Interviewer: The target is a zinc ribbon domain-containing protein from Streptomycetaceae: MPVRYRAACPDCRASFELTPGALRLAIGASRRTTFYSFTCPECGAAVRKPAGERIVELLSGGGVSTLRLHPTTS

The starting antibody Fv, numbered sequentially along each chain, is: VH: DVQLQESGPSLVKPSQTLSLTCSVTGDPILDVEWSWIRKFPGNRLEYMGYVDDDEDTYYNPSLKSRISITRDTSKNQYYLDLNSVTTEDTATYYCANIPFGYWGQGTLVTVSA VL: DIVLTQSPATLSVTPGNSVSLSCRASQSVSNALHWYQQKSHESPRLLIKYRPQLVSGIPSRFSGSGSGTDFTLSINSVETEDFGMYFCQQIYTKPSTFGGGTKLEIK

Predicted complex (target, then binder):
Amino acid sequence: MPVRYRAACPDCRASFELTPGALRLAIGASRRTTFYSFTCPECGAAVRKPAGERIVELLSGGGVSTLRLHPTTS
Amino acid sequence: DVQLQESGPSLVKPSQTLSLTCSVTGDPILDVEWSWIRKFPGNRLEYMGYVDDDEDTYYNPSLKSRISITRDTSKNQYYLDLNSVTTEDTATYYCANIPFGYWGQGTLVTVSA
Amino acid sequence: DIVLTQSPATLSVTPGNSVSLSCRASQSVSNALHWYQQKSHESPRLLIKYRPQLVSGIPSRFSGSGSGTDFTLSINSVETEDFGMYFCQQIYTKPSTFGGGTKLEIK
Repeated sequence: MPVRYRAACPDCRASFELTPGALRLAIGASRRTTFYSFTCPECGAAVRKPAGERIVELLSGGGVSTLRLHPTTS
Repeated sequence: DVQLQESGPSLVKPSQTLSLTCSVTGDPILDVEWSWIRKFPGNRLEYMGYVDDDEDTYYNPSLKSRISITRDTSKNQYYLDLNSVTTEDTATYYCANIPFGYWGQGTLVTVSA
Repeated sequence: DIVLTQSPATLSVTPGNSVSLSCRASQSVSNALHWYQQKSHESPRLLIKYRPQLVSGIPSRFSGSGSGTDFTLSINSVETEDFGMYFCQQIYTKPSTFGGGTKLEIK
């Protein structure tokens, strides 16, 4: 079965399931520049939240579309 | 499809430390506060505190000097330590994820000499 | 801490009838209130989350209403599986707090 992510919207406080296709991951040079994002399916708000090491591993492992925000390293 | 399970001793002597483990399996949860809640005899529920994905913690002021909540990401486990217990700490202890309403089955811990 | 007062403490009902359970907060919690069912020897089961949203998988005979300080859980046409304890929880301020519960029992 495809991975499902349990997520909540800070604007409308709804909680729901998201598929990997509904999420985006941006990996920056620091924790302050590493986020995930999605559009709330209940209220339409654009949601952006910090992504720590656990979240990055979960999203990357589930095939979430990932953008790296700093120069190529290898 | 998220499961939480508490484990640990069911009997603890006064003045000792109560230590419990919460194991989490199933679908991944983003942006989670991993909470501990206890239910006393007589059906009173008390929110104890949480640890989040950044290892930040919140502890109920009523327990602040005695409580520690930690996690081990590699084991997908969360821990409660409650120091210097008395018989008043006898309760059923639950780990929970409040926003999604996932609760473990609960484990009864009796504090008795 | 925000005190939640649930009434009545015990509610006896014949299956098929409808009931309402009350939760009153000592100060406004906006709409940040959860409702739980807890049967003997089971963990709490979330029924209604804030913005009176019915949780997926919970029968539609359950509904929540209210905001601010006065909240109601309604059960239309109570079934025998519905009796047990019901708790409200505010998640507006820390520490989160719970009501004392209402026991729903068969008449």

Designer: All structures and changes in binding here are predictions, not measurements.

Interviewer: What does the first round, heavy F100→E in CDR-H3, do?

Designer: The complex is predicted to be about as stable as before, so the starting design remains the reference. The phenylalanine rests against target R6, A7 and S15. Glutamate forms a salt bridge with R6 and a hydrogen bond to S15, but gives up the A7 contact, and heavy D27 loses its own bridge to R6. The gains and losses seem to cancel.

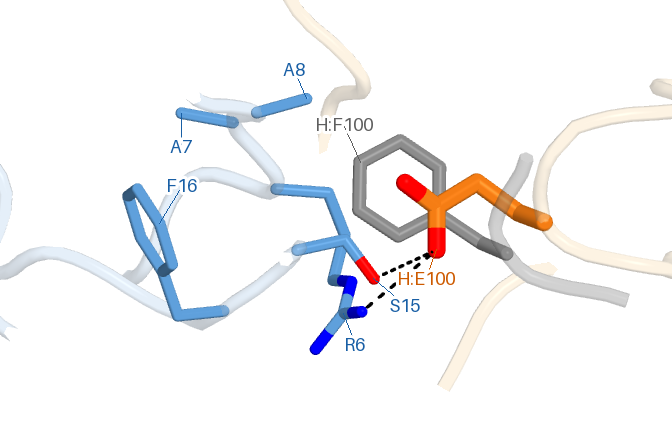
Heavy F100→E near target R6, A7 and S15, with the old side chain gray, the new one orange and target residues blue. Dashes in these pictures mark polar contacts in a single prediction; some don't hold up in repeat predictions, and the text doesn't count them.

Interviewer: And heavy F100→R?

Designer: That is less likely to bind, by the model, and is dropped. No reliable pose emerges, but charge is a plausible cause: an aromatic ring or an acid can sit beside target R6, whereas another arginine would repel it.

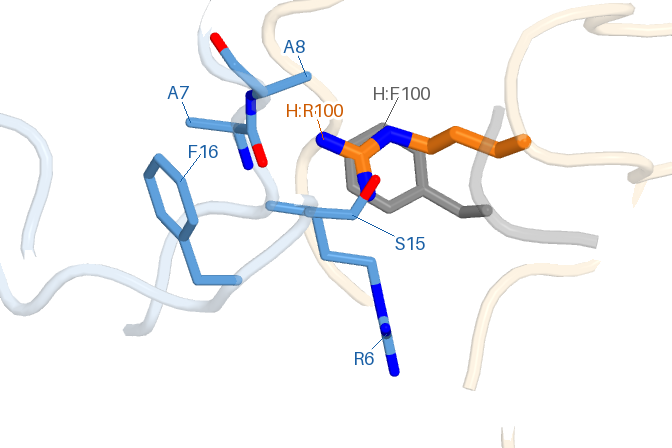
Heavy F100→R with target R6, A7 and S15.

Interviewer: What about heavy I29→L together with L30→M, in CDR-H1?

Designer: The pair is predicted to destabilize the complex, and neither is kept. In the reference, heavy I29 touches target R6 and hydrogen-bonds through its backbone to R54. Heavy L30 fills a hydrophobic pocket of target Y5, A7, L23, Y36, I55 and L59. The mutant's placement is uncertain, and I cannot separate the two effects.

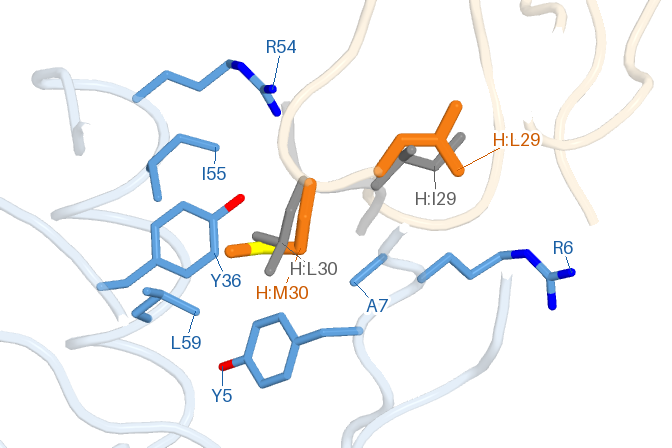
Heavy I29→L and L30→M with target Y5, R6, Y36, R54 and I55.

Interviewer: How does light R51→I, in CDR-L2, fare?

Designer: By the model it is more likely to bind, and it becomes the reference. The arginine lies against target C12, while isoleucine makes no lasting contact. Light Q53 gains a hydrogen bond to the C12 backbone, though light K49 loses one to the backbone of target S15. Removing a positive charge near target R13 may help, but the contacts don't settle it.

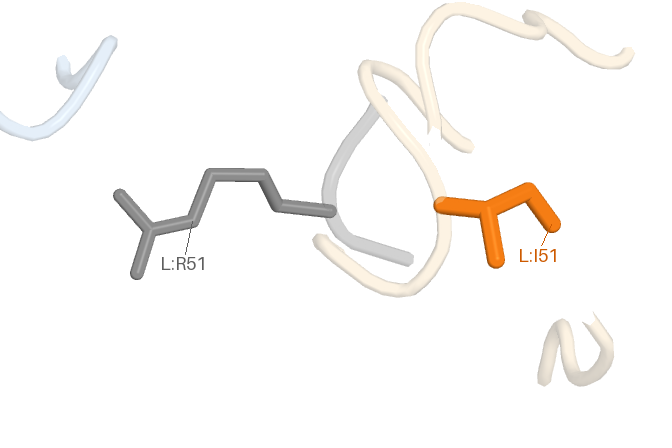
Light R51→I, with the old binder overlaid on the new pose and no target residue near enough to draw.

Interviewer: What happens with heavy L30→G?

Designer: It is predicted to destabilize the complex severely, and is discarded. Leucine both occupies the pocket and pairs its backbone with that of target R6. The glycine version has no dependable pose, presumably because it empties the pocket and loosens the loop.

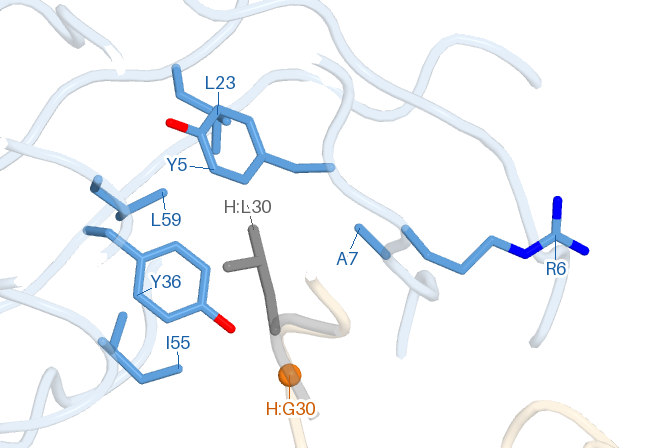
Heavy L30→G with target Y5, L23, Y36, I55 and L59.

Interviewer: And its neighbor, heavy P28→Y?

Designer: Predicted stability is essentially unchanged, so proline stays. Tyrosine retains the contacts with target Y5 and L58 and the backbone hydrogen bond to R6, and also reaches V3. The position apparently has room for a large ring, with no clear benefit from it.

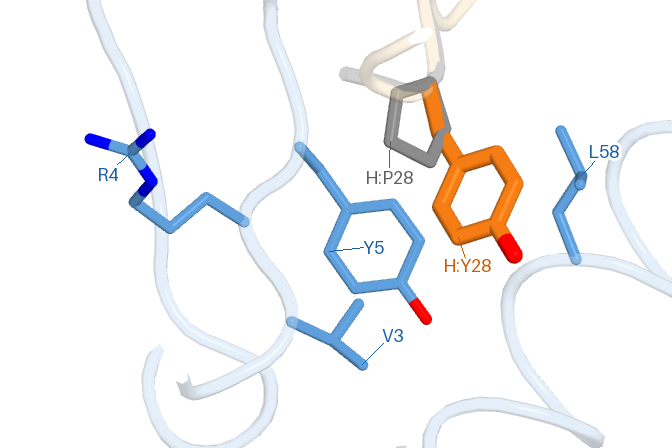
Heavy P28→Y with target V3, R4, Y5 and L58.

Interviewer: What does the round with heavy L30→F show?

Designer: The model makes it far less likely to bind, so leucine remains. There is no trustworthy structure to inspect. Phenylalanine is hydrophobic too, so I infer that its broad, rigid ring fits poorly among target Y5, L23, Y36 and I55.

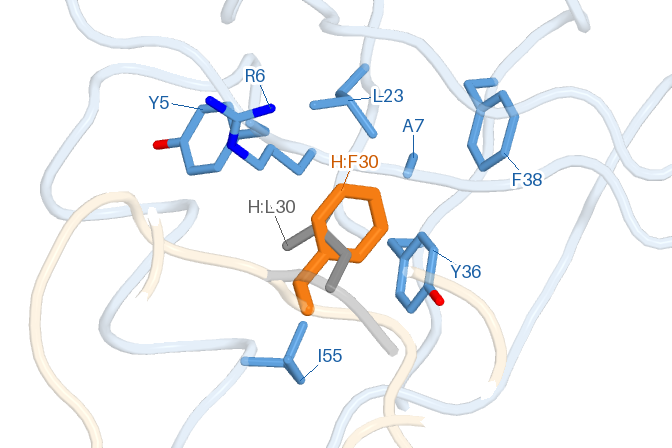
Heavy L30→F with target Y5, L23, Y36, F38 and I55.

Interviewer: Suppose heavy P28→Y is combined with heavy W34→K?

Designer: Together they are predicted to destabilize the complex greatly, and both are rejected. The model cannot place this binder with confidence. Since the tyrosine alone is neutral, suspicion falls on the lysine. Heavy W34 only grazes target R54, but a tryptophan there may support the loop from within, and lysine could bring a positive charge near that arginine.

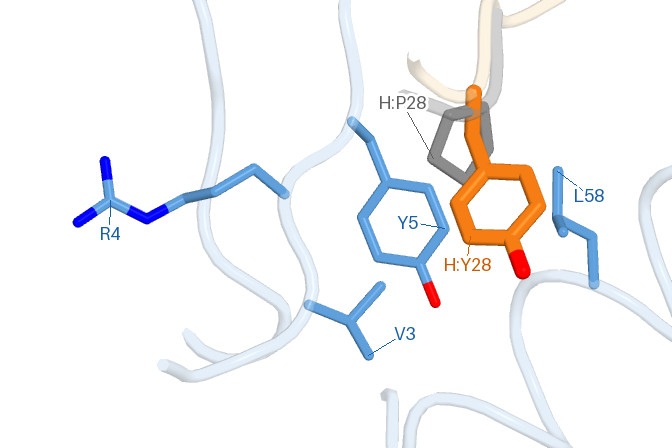
Heavy P28→Y with target V3, R4, Y5 and L58.

Interviewer: How about light Y50→Q, in CDR-L2?

Designer: It is less likely to bind, by the model, and is not adopted. Tyrosine leans on target R13. Glutamine keeps that contact and adds hydrogen bonds to the backbone of C12 and R13. Those bonds must compete with water, and may be worth less than an aromatic face against arginine.

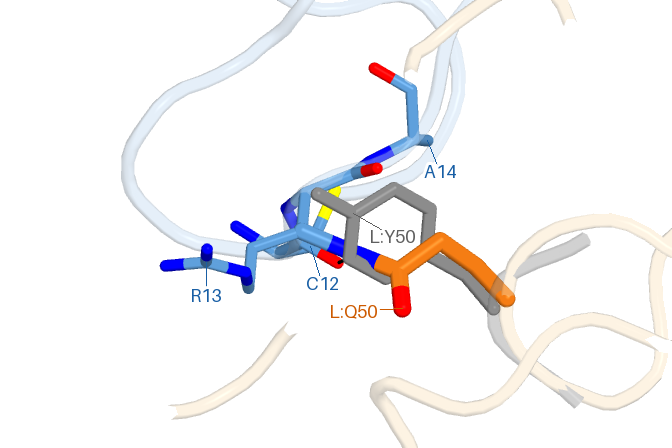
Light Y50→Q with target C12, R13 and A14, the old binder overlaid on the new pose.

Interviewer: And heavy L30→I?

Designer: This mutation is predicted to destabilize the complex, though less than glycine or phenylalanine, and the reference stands. Isoleucine preserves the backbone bond to target R6 and the contacts with L23, Y36 and I55. It picks up A7 but loses Y5 and L59. The volume matches leucine's, so the pocket seems sensitive to where the side chain branches.

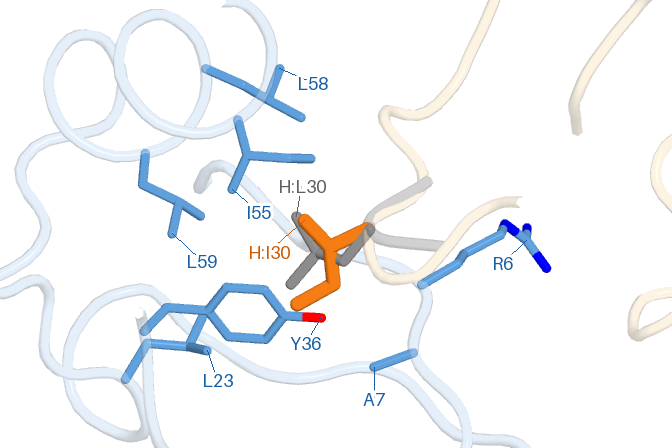
Heavy L30→I with target A7, L23, Y36, I55 and L59.

Interviewer: What comes of heavy D53→N, in CDR-H2?

Designer: By the model, that is less likely to bind, so aspartate stays. It forms a salt bridge with target R54, whereas asparagine merely brushes target P50. The backbone bond from heavy I29 to R54 disappears too. As the two side chains are similar in shape, charge is probably what matters.

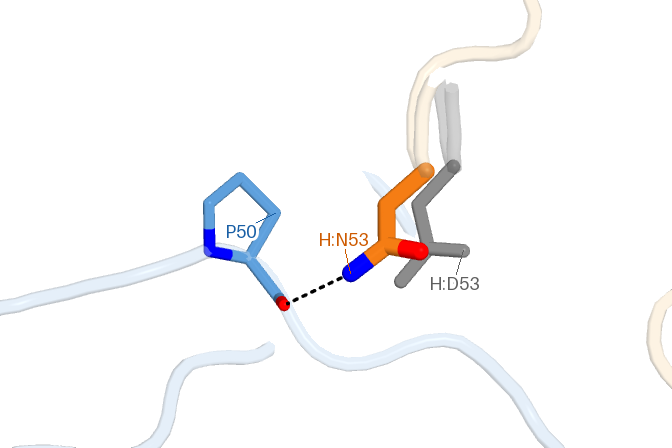
Heavy D53→N with target P50, the old binder overlaid on the new pose.

Interviewer: What about heavy P99→L with Y102→L, both in CDR-H3?

Designer: They are predicted to stabilize the complex, and both enter the reference. Heavy P99 has no consistent contact, while its replacement reaches target A8. Heavy Y102 hydrogen-bonds to target R6, which the new leucine hardly meets. Added hydrophobic contact or an altered loop shape might outweigh the lost bond, but neither mutation can be credited alone.

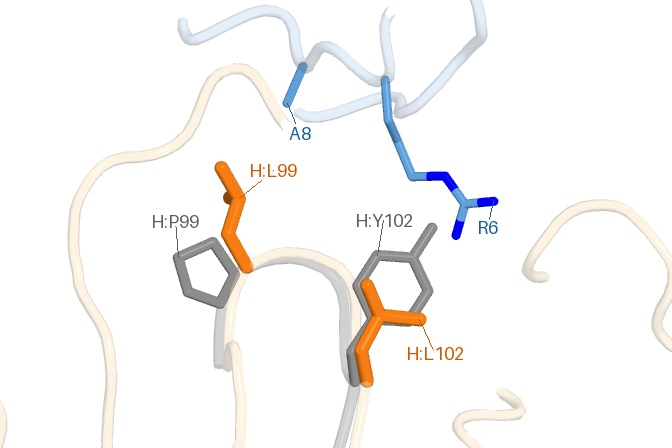
Heavy P99→L and Y102→L with target R6 and A8.

Interviewer: What does heavy I29→F do?

Designer: It is more likely to bind, by the model, and is carried forward. In the reference, isoleucine offers only its backbone bond to target R54. Phenylalanine keeps that and lies against target R6, a suitable partner for an aromatic ring.

The loop's other contacts shift as well. Heavy D27 moves away from like-charged target E17 and bridges to R54, heavy D31 bonds to the backbone of target A8, and heavy P28 trades target Y5 and L58 for R6. The benefit may come from this whole rearrangement.

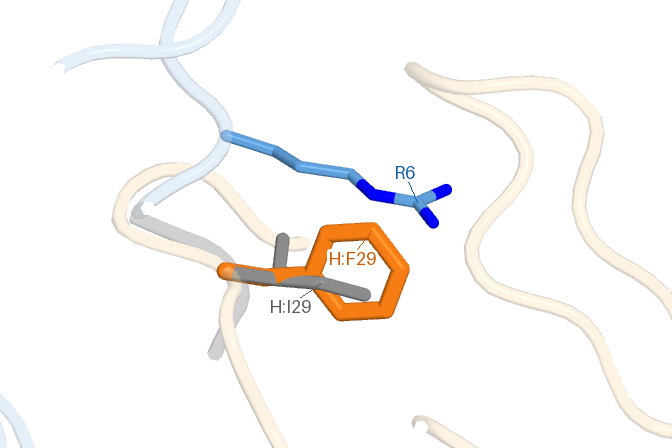
Heavy I29→F with target R6.

Interviewer: And heavy D27→L, in the same loop?

Designer: The prediction is that it strongly destabilizes the complex, so it is set aside. The salt bridge to target R54 goes, and leucine lies among target R4, R6 and E17. Heavy P28 also returns from R6 to Y5 and L58. A hydrophobic side chain among charged residues seems a poor substitute for an ion pair.

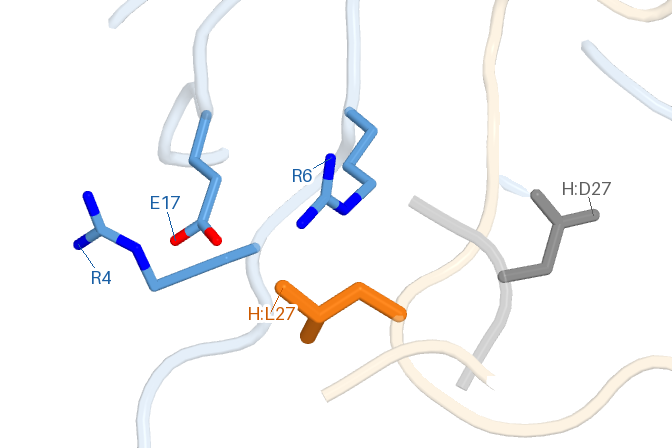
Heavy D27→L with target R4, R6 and E17, the old binder overlaid on the new pose.

Interviewer: How does a round with heavy D31→E and D53→P turn out?

Designer: That design is much less likely to bind, by the model, and the reference holds. Heavy D31 bridges to target K49 and bonds to the A8 backbone, while heavy D53 bridges to target R54. The mutant yields no convincing pose. Glutamate lengthens one acid, and proline removes the other and constrains the backbone, so either or both could be responsible.

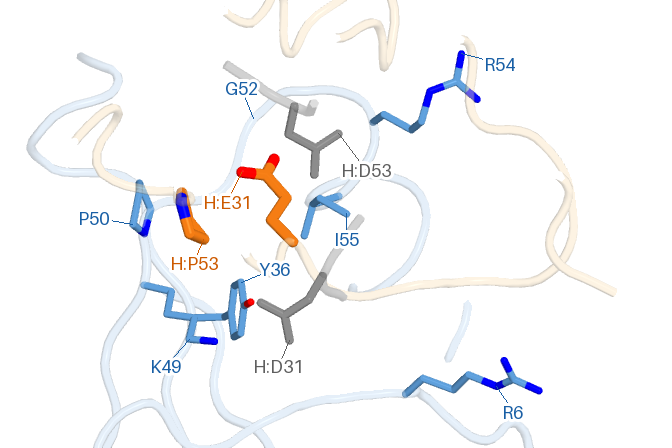
Heavy D31→E and D53→P with target K49, P50, R54 and I55.

Interviewer: Which design comes out best overall?

Designer: The one carrying light R51→I and heavy I29→F, P99→L and Y102→L. By the model it is far more likely to bind than the start, and its interface is confidently predicted.

Its sequence is: VH: DVQLQESGPSLVKPSQTLSLTCSVTGDPFLDVEWSWIRKFPGNRLEYMGYVDDDEDTYYNPSLKSRISITRDTSKNQYYLDLNSVTTEDTATYYCANILFGLWGQGTLVTVSA VL: DIVLTQSPATLSVTPGNSVSLSCRASQSVSNALHWYQQKSHESPRLLIKYIPQLVSGIPSRFSGSGSGTDFTLSINSVETEDFGMYFCQQIYTKPSTFGGGTKLEIK

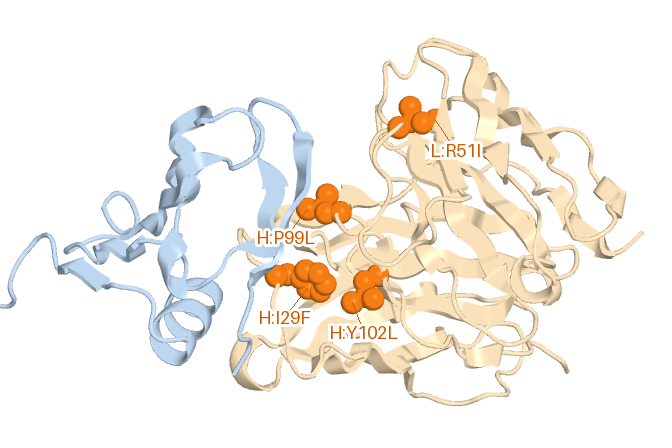
The final complex, with the target pale blue, the binder pale orange and side chains that differ from the start as orange spheres.

Interviewer: So what does this target want from a binder?

Designer: The predictions favor an interface built around CDR-H1. Leucine at heavy 30 fills the pocket between target Y5, Y36 and the helix carrying I55 and L59, while the backbone at heavy 28 and 30 pairs with target R6. Around that anchor they favor aspartates at heavy 27 and 53 for target R54, and the retained one at heavy 31 faces target K49.

Aromatic rings suit the target's arginines, with heavy F29 against R6 and light Y50 against R13. Heavy 100 accepts phenylalanine or glutamate, and heavy 28 took proline or tyrosine when tested. The predictions also favor isoleucine over arginine at light 51, and leucines at heavy 99 and 102 as a pair.

They argue against resizing or reshaping heavy L30, removing the acids that meet target R54, replacing light Y50 with glutamine, or placing a positive charge at heavy 100. Lysine in place of heavy W34 is probably best avoided too.